# Design review: a minibinder against an Actinomycetota dienelactone hydrolase

Target, dienelactone hydrolase: MATVVLLHSALGLTRHVHDWADALRGDGHRVETPDMFGGETFHDLDTAVAFADGEGGPPAFTRPVIAQVRDIDGPVIYAGFSLGACVAQLLAMRREHAAGAVLMSGLVAPDWLDGEAWPDGLPAQLHRAAGDDWVSDEEAAALLAFTDGACEEFVYPGDGHLFGFEGWPEYDDDASHRMFERVSDFLGELD

Starting minibinder, 63 residues: GLELLKKLFNQFLEAVDDEDYELVQELYAEMKEEKKIALAENDDKAVRVKIHYVMGVVHIAAD

Backbone model:
């Protein structure tokens, strides 16, 4: 049975991520939710980004994800939202027991990854809203080409970024449920 | 600017792989300064968002 490592957005490890993890556990998946921000959370993305940029301001991020996941036995599927999707992608590309990646509203485009290659046959999903300003069509297309068919893209109507976060202003109930079903089915196929 | 920031990011990832954490910290410091230049030079929202995402990854990995 693979373990899912579910990485939070730039908002920190908020209730939205715990709700996703609980729902996935309800479908029978083993899910870990590392806290990359040492307990810090934010109520808007602009503040969260400014926190990361602060000089002598808010606490620096202190908890490397590698240290939190190094002792997981067996295969790992790295999943994440926004910033967490970027981290999930890089972990999936670099960690020995990676079994897949689930990138929700975030990716690291290949032009940032000079000399890197997608691991042969590593399955992935990319989920994004059509009008999400944080993930362009061009970047998504580049990632799909870079993964040479291993990554499947799902595009949802609208322009929300964190559309899967119930209670968040951008929440889209239909898109969120569709994304969850696709993610849960994908995880089941990788067991 | 942006091109140098991309170059530094690749060097950073390589240093993490090599477990050269002294170099990781040096590259992180250089990237923080270069981020300011890249943001000052780029008004495109998508480019600016990606700069912030990359710096978030680097910050998490550098600690």
């Amino acid at each position: 049975m693979a373990t899912v490592v579910l990485l939070h957005s730039a908002l920190g490890l908020t209730r939205h991520v715990h709700d996703w993890a609980d729902a996935l556990r309800g479908d029978g998946h083993r899910v870990e939710t590392p806290d990359m921000f040492g307990g810090e959370t934010f109520h808007d993305l602009d503040t969260a980004v400014a926190f990361a940029d602060g000089e002598g301001g808010p606490p620096a991020f202190t908890r490397p994800v590698i240290a939190q996941v190094r002792d997981i036995d067996g295969p790992v599927i790295y999943a994440g939202f926004s910033l967490g999707a970027c981290v999930a992608q890089l972990l999936a590309m670099r960690r020995e027991h990676a079994a897949g990646a689930v990138l929700m509203s975030g990716l690291v485009a290949p032009d940032w990854l000079d000399g890197e290659a997608w691991p042969d046959g590593l399955p992935a999903q990319l989920h994004r809203a059509a009008g999400d300003d944080w993930v362009s069509d061009e970047e998504a297309a580049a990632l799909l080409a870079f993964t040479d068919g291993a990554c499947e893209e799902f595009v949802y109507p609208g322009d929300g970024h964190l559309f899967g976060f119930e209670g968040w202003p951008e929440y889209d109930d239909d898109a969120s449920h569709r994304m969850f079903e696709r993610v849960s089915d994908f995880l089941g196929e990788l067991d | 600017g942006l091109e140098l920031l991309k170059k530094l990011f690749n060097q950073f990832l390589e240093a993490v792989d090599d477990e050269d954490y002294e170099l990781v910290q040096e590259l992180y410091a250089e990237m923080k300064e270069e981020k300011k230049i890249a943001l000052a030079e780029n008004d495109d929202k998508a480019v600016r968002v990606k700069i912030h995402y990359v710096m978030g990854v680097v910050h998490i990995a550098a600690d």

The binder met the target mainly through two helices. Helix 1 lay against target W112 and formed salt bridges with target D111 and R94. Helix 3 covered a hydrophobic surface including target F61, L83, C86 and L90, with binder Y53 hydrogen-bonded to target S82 and H161. Helix 2 reached target D53 through K35.

All structures and changes in binding described here were computed, and none was checked by experiment.

## Helix 3 and the helix 2 flank

The V57L mutant was predicted to bind the target worse than the starting design. In helix 3, V57 had rested against target C86 and L90, whereas leucine met target L83 and V87. Binder Y53 gained contact with target L83 but lost its hydrogen bond to target H161, and binder I60 left target M36. The longer side chain seemed to disturb how the helix was seated, and valine stayed.

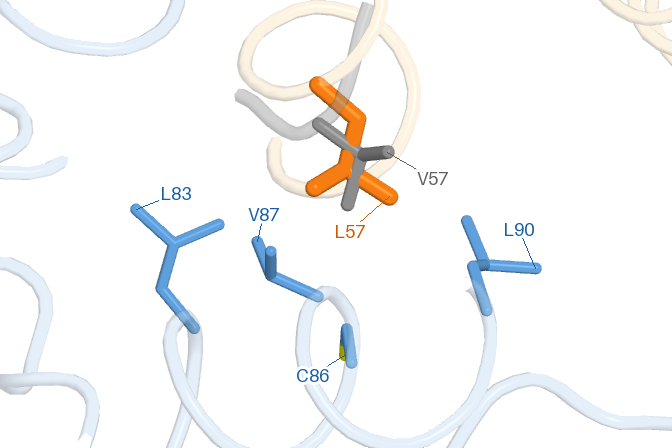
V57L beside target L83, C86, V87 and L90, with the old side chain in gray, the new one in orange and target residues in blue. These views use one predicted model apiece and draw its polar contacts as dashes; the description keeps to bonds found in a majority of the models.

The prediction for K35L, in summary, was a setback. The helix 2 lysine had lain against target D53 and paired with its carboxylate, which leucine cannot do. That loss was a plausible cause, but the mutant could not be placed reliably on the target, so its contacts were unknown.

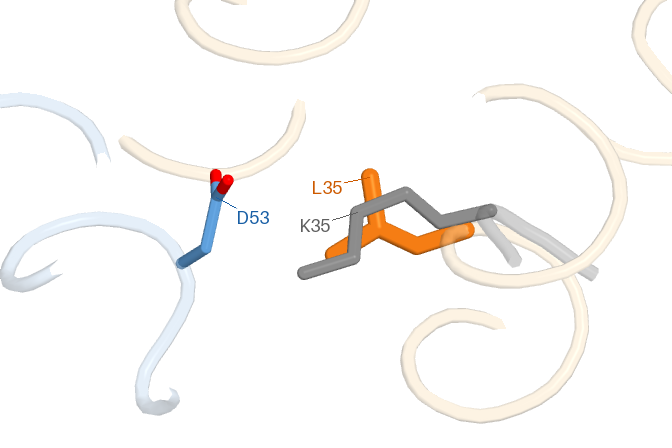
K35L beside target D53.

## Helix 1 at target R94 and D111

The modelled grip of the E14D mutant tightened, and it became the current lead. Both glutamate and aspartate only grazed target R94 from this helix 1 position. The mutation kept the negative charge on a shorter side chain, and the contacts did not explain the gain.

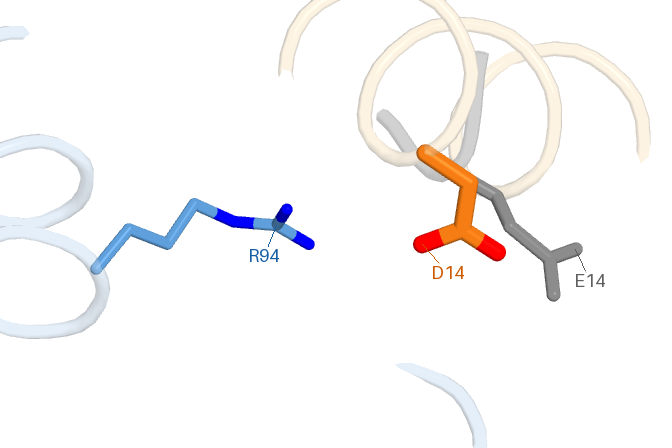
E14D beside target R94.

When K6F was introduced into the current lead, predicted binding was greatly weakened. K6 had formed a salt bridge with target D111 while lying against target W112. No dependable binding pose emerged for the mutant. An aromatic ring might seem a good neighbour for tryptophan, but it apparently could not replace lysine's combination of a flexible hydrocarbon stem and a charged tip.

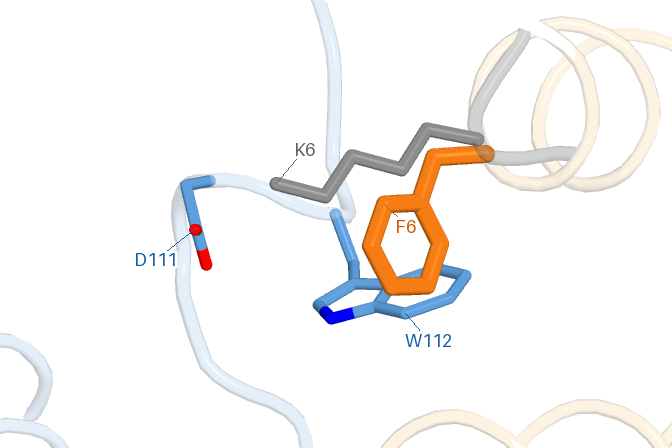
K6F laid onto the earlier design's pose, with target D111 and W112.

## Helix 3 and the C terminus

The H52K mutant was expected to bind worse than the current lead. Histidine had touched target V49 and D53 and hydrogen-bonded to the latter. Lysine kept only the contact with target V49, forming no salt bridge despite the acid nearby. Binder H59 also lost a hydrogen bond to the backbone of target A52, so the cost may have come from polar contacts that went unreplaced.

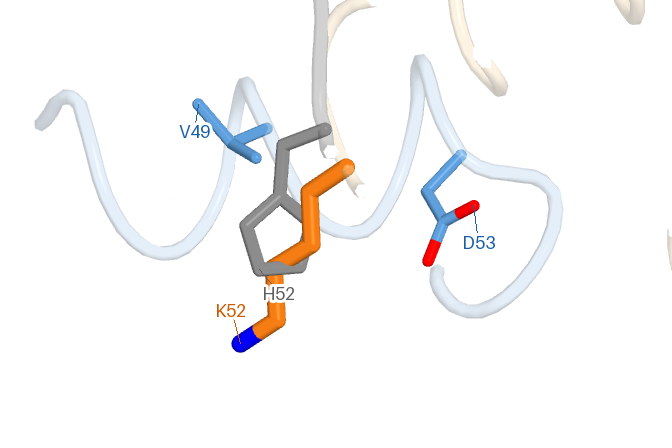
H52K beside target V49 and D53.

For D63N, the computed verdict was an improvement, and it joined E14D in the current lead. The binder's terminal residue moved from target F61 to P59. Elsewhere, binder M55 reached target D53, while binder I60 lost touch with target F61. A neutral amide may have suited this largely nonpolar edge better than a carboxylate, which is costly to shield from water.

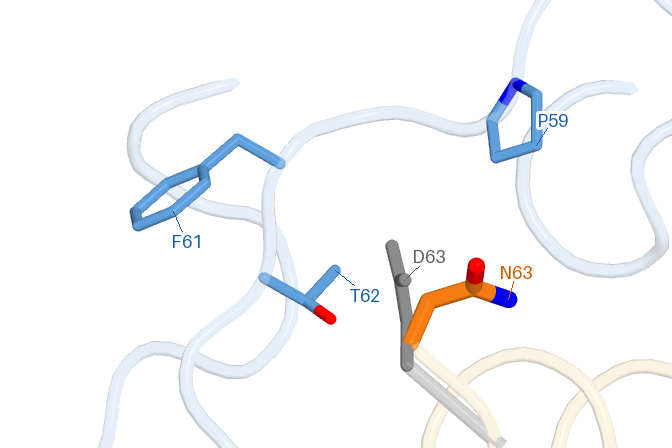
D63N beside target P59, F61 and T62.

## The helix 1 salt bridge to target R94

The predicted grip of the D17Y mutant loosened. D17 had both touched target R94 and formed a salt bridge with it, while tyrosine kept the contact without the charge pairing. Binder L13 also drew away from that arginine, and packing shifted along helix 3. The position appeared to need an acid more than a broad ring.

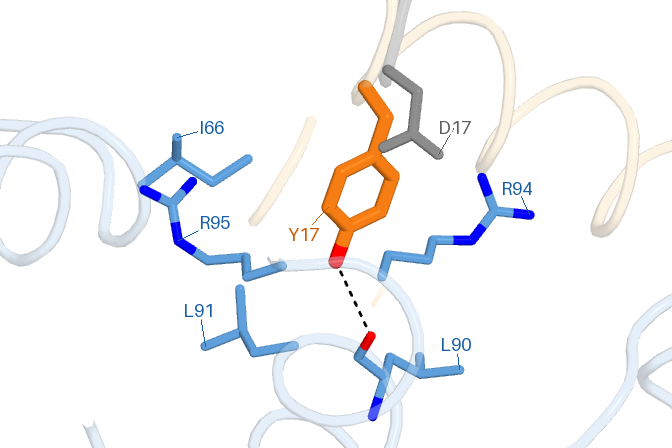
D17Y with target I66, L90, L91, R94 and R95.

## Helix 3 along target V49 to F61

Introducing G56D into the current lead sharply weakened computed binding. Glycine had sat just within reach of target A52, D53 and L83. Aspartate pressed against target L83, and the binder lost three interactions: the K35 salt bridge to target E55, K50 packing against target W112 and the Y53 hydrogen bond to target H161. Added bulk and a negative charge near both a leucine and an acid were likely culprits, though their effects could not be separated.

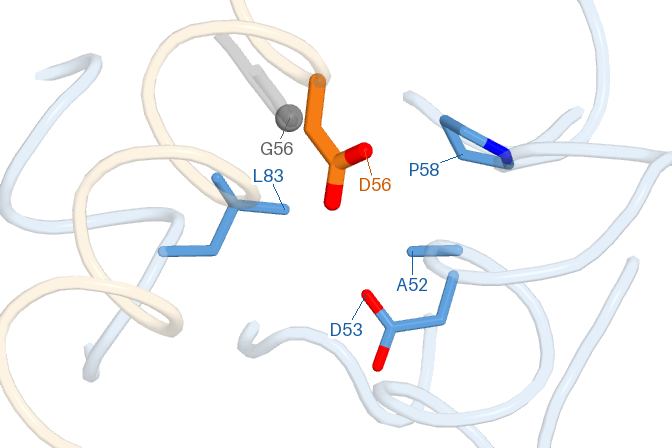
G56D with target A52, D53, P58 and L83.

The N63L mutant was expected to bind worse than the current lead. Leucine retained asparagine's contact with target P59 and added target F61, and binder E19 gained a salt bridge to target R70. However, binder M55 left target D53 and binder V57 left target L90. Since asparagine outranked both aspartate and leucine, this terminus seemed to prefer a polar but uncharged side chain.

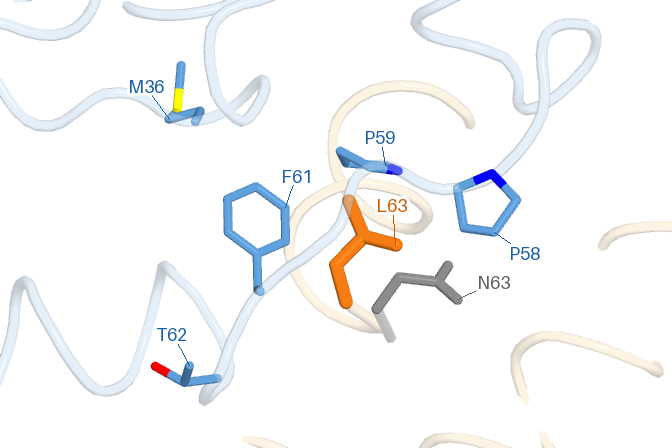
N63L with target M36, P58, P59, F61 and T62.

H52K, tried again on the lead now carrying D63N, amounted to a neutral change in the prediction. Lysine again kept contact with target V49 and gave up the hydrogen bond to target D53. This time binder K35 switched its salt bridge from target E55 to D53, which may have compensated.

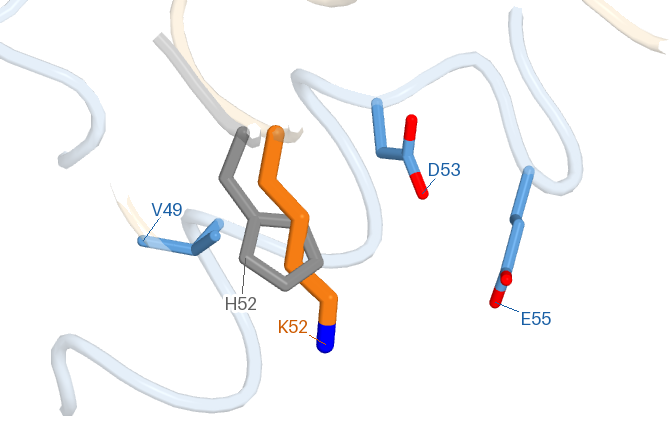
H52K beside target V49, D53 and E55.

## The packing around target L90 and W112

The modelled grip of the L13F mutant loosened considerably. Like leucine, phenylalanine lay against target L90 and R94, with a hydrogen bond from its backbone to that arginine. The losses were elsewhere: binder N10 gave up its hydrogen bond to the backbone of target W112 and its contact with target L113, and binder I51 left target W112. The larger ring may have levered helix 1 off this loop, at a cost that new contacts from binder K35 and V57 did not repay.

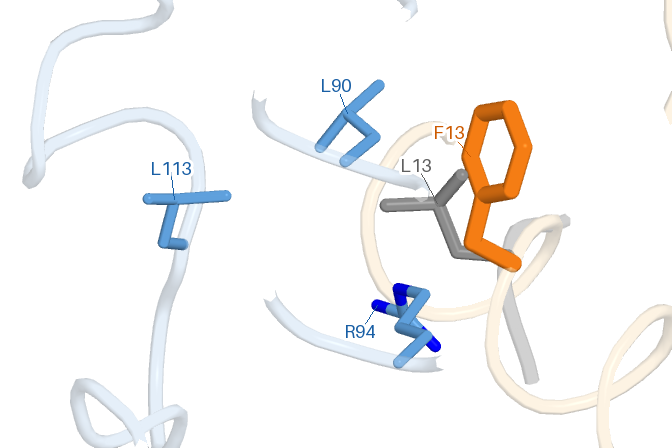
L13F beside target L90, R94 and L113.

When V54L was introduced into the current lead, predicted binding was weakened. Leucine kept valine's contact with target W112 and reached target V108 as well, but binder K50 lost target W112 and binder Y53 lost target C86. As at binder position 57, lengthening a valine seemed to displace useful neighbours.

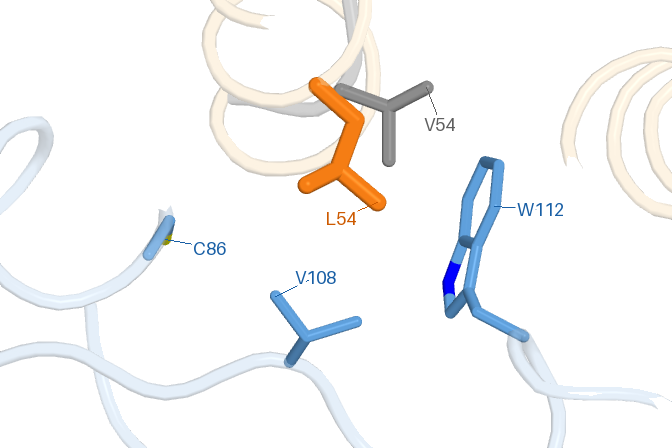
V54L beside target C86, V108 and W112.

## The margins of the helix 3 surface

The A61L mutant was predicted to bind better, and the mutation was carried forward. Alanine had made no consistent contact with the target, whereas leucine reached target I66. Binder V57 also gained target V87, amid other shifts that included loss of the salt bridge from binder K45 to target D133. Here the extra hydrophobic bulk appeared to fill vacant space.

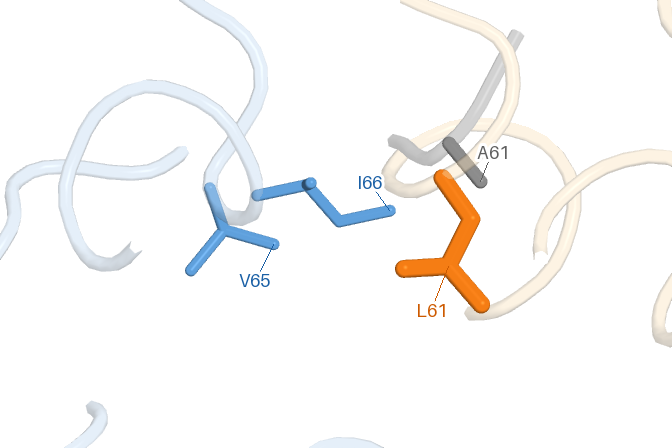
A61L beside target V65 and I66.

The computed result for K50S was an improvement, and it too entered the current lead. Lysine had formed a salt bridge with target E139, hydrogen-bonded to the backbone of target L107 and touched target W112. Serine surrendered the first two but stayed against the tryptophan and hydrogen-bonded to it, while binder K45 regained its salt bridge to target D133. A short polar side chain may have fitted this spot with less crowding than a long, flexible one.

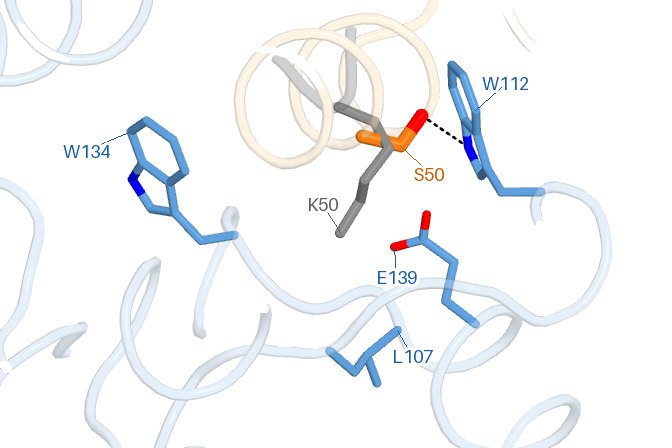
K50S with target L107, W112, W134 and E139.

With H52K placed on this lead, the predicted grip neither tightened nor loosened. Lysine exchanged histidine's contacts with target V49 and D53 for packing against target W134, and binder K35 gained a salt bridge to target D53. That bridge appeared in both neutral H52K mutants, suggesting that histidine was replaceable when another residue newly engaged the acid.

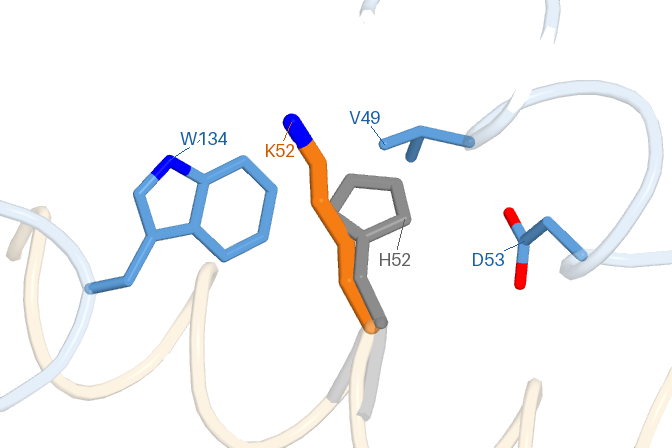
H52K beside target V49, D53 and W134.

## The interface as a whole

The best design combined E14D, K50S, A61L and D63N. It was predicted to bind far better than the starting design, and its interface was modelled with confidence.

Final sequence: GLELLKKLFNQFLDAVDDEDYELVQELYAEMKEEKKIALAENDDKAVRVSIHYVMGVVHILAN

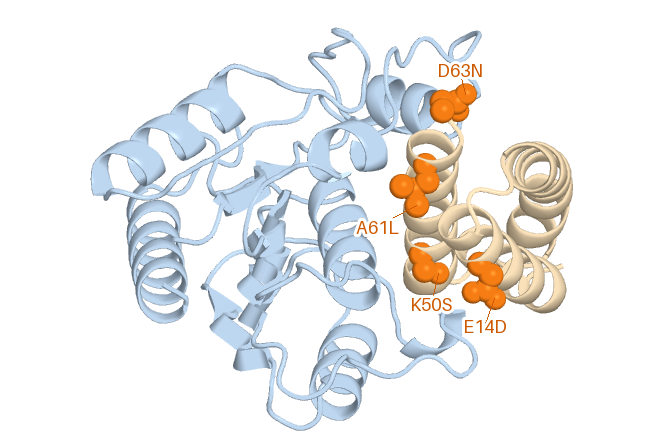
The final complex, with the target in pale blue, the binder in pale orange and the side chains changed by E14D, K50S, A61L and D63N as orange spheres.

The predictions favored a binder that surrounded target W112, here with L2, L5, K6, F9, S50, I51 and V54, while binder N10 hydrogen-bonded to the backbone of that loop. They also favored complementary charges: lysine at binder position 6 for target D111, lysine at 35 for target D53 or E55, and aspartates at 14 and 17, both paired with target R94 in the final model.

On helix 3, Y53 reached target S82 and W134, while V57 and I60 covered the hydrophobic surface. The preferred binder residues were a small polar serine at 50, compact valines at 54 and 57, glycine at 56, a hydrophobic leucine at 61 and a neutral amide at 63. Lysine offered no advantage over histidine at 52.

The predictions disfavored trading the charges at binder positions 6, 17 and 35 for hydrophobic or aromatic groups, enlarging 13, 54 or 57, and placing an acid at 56 or leucine at 63. Extra hydrophobic bulk helped only at 61, where the original side chain had fallen short of the target.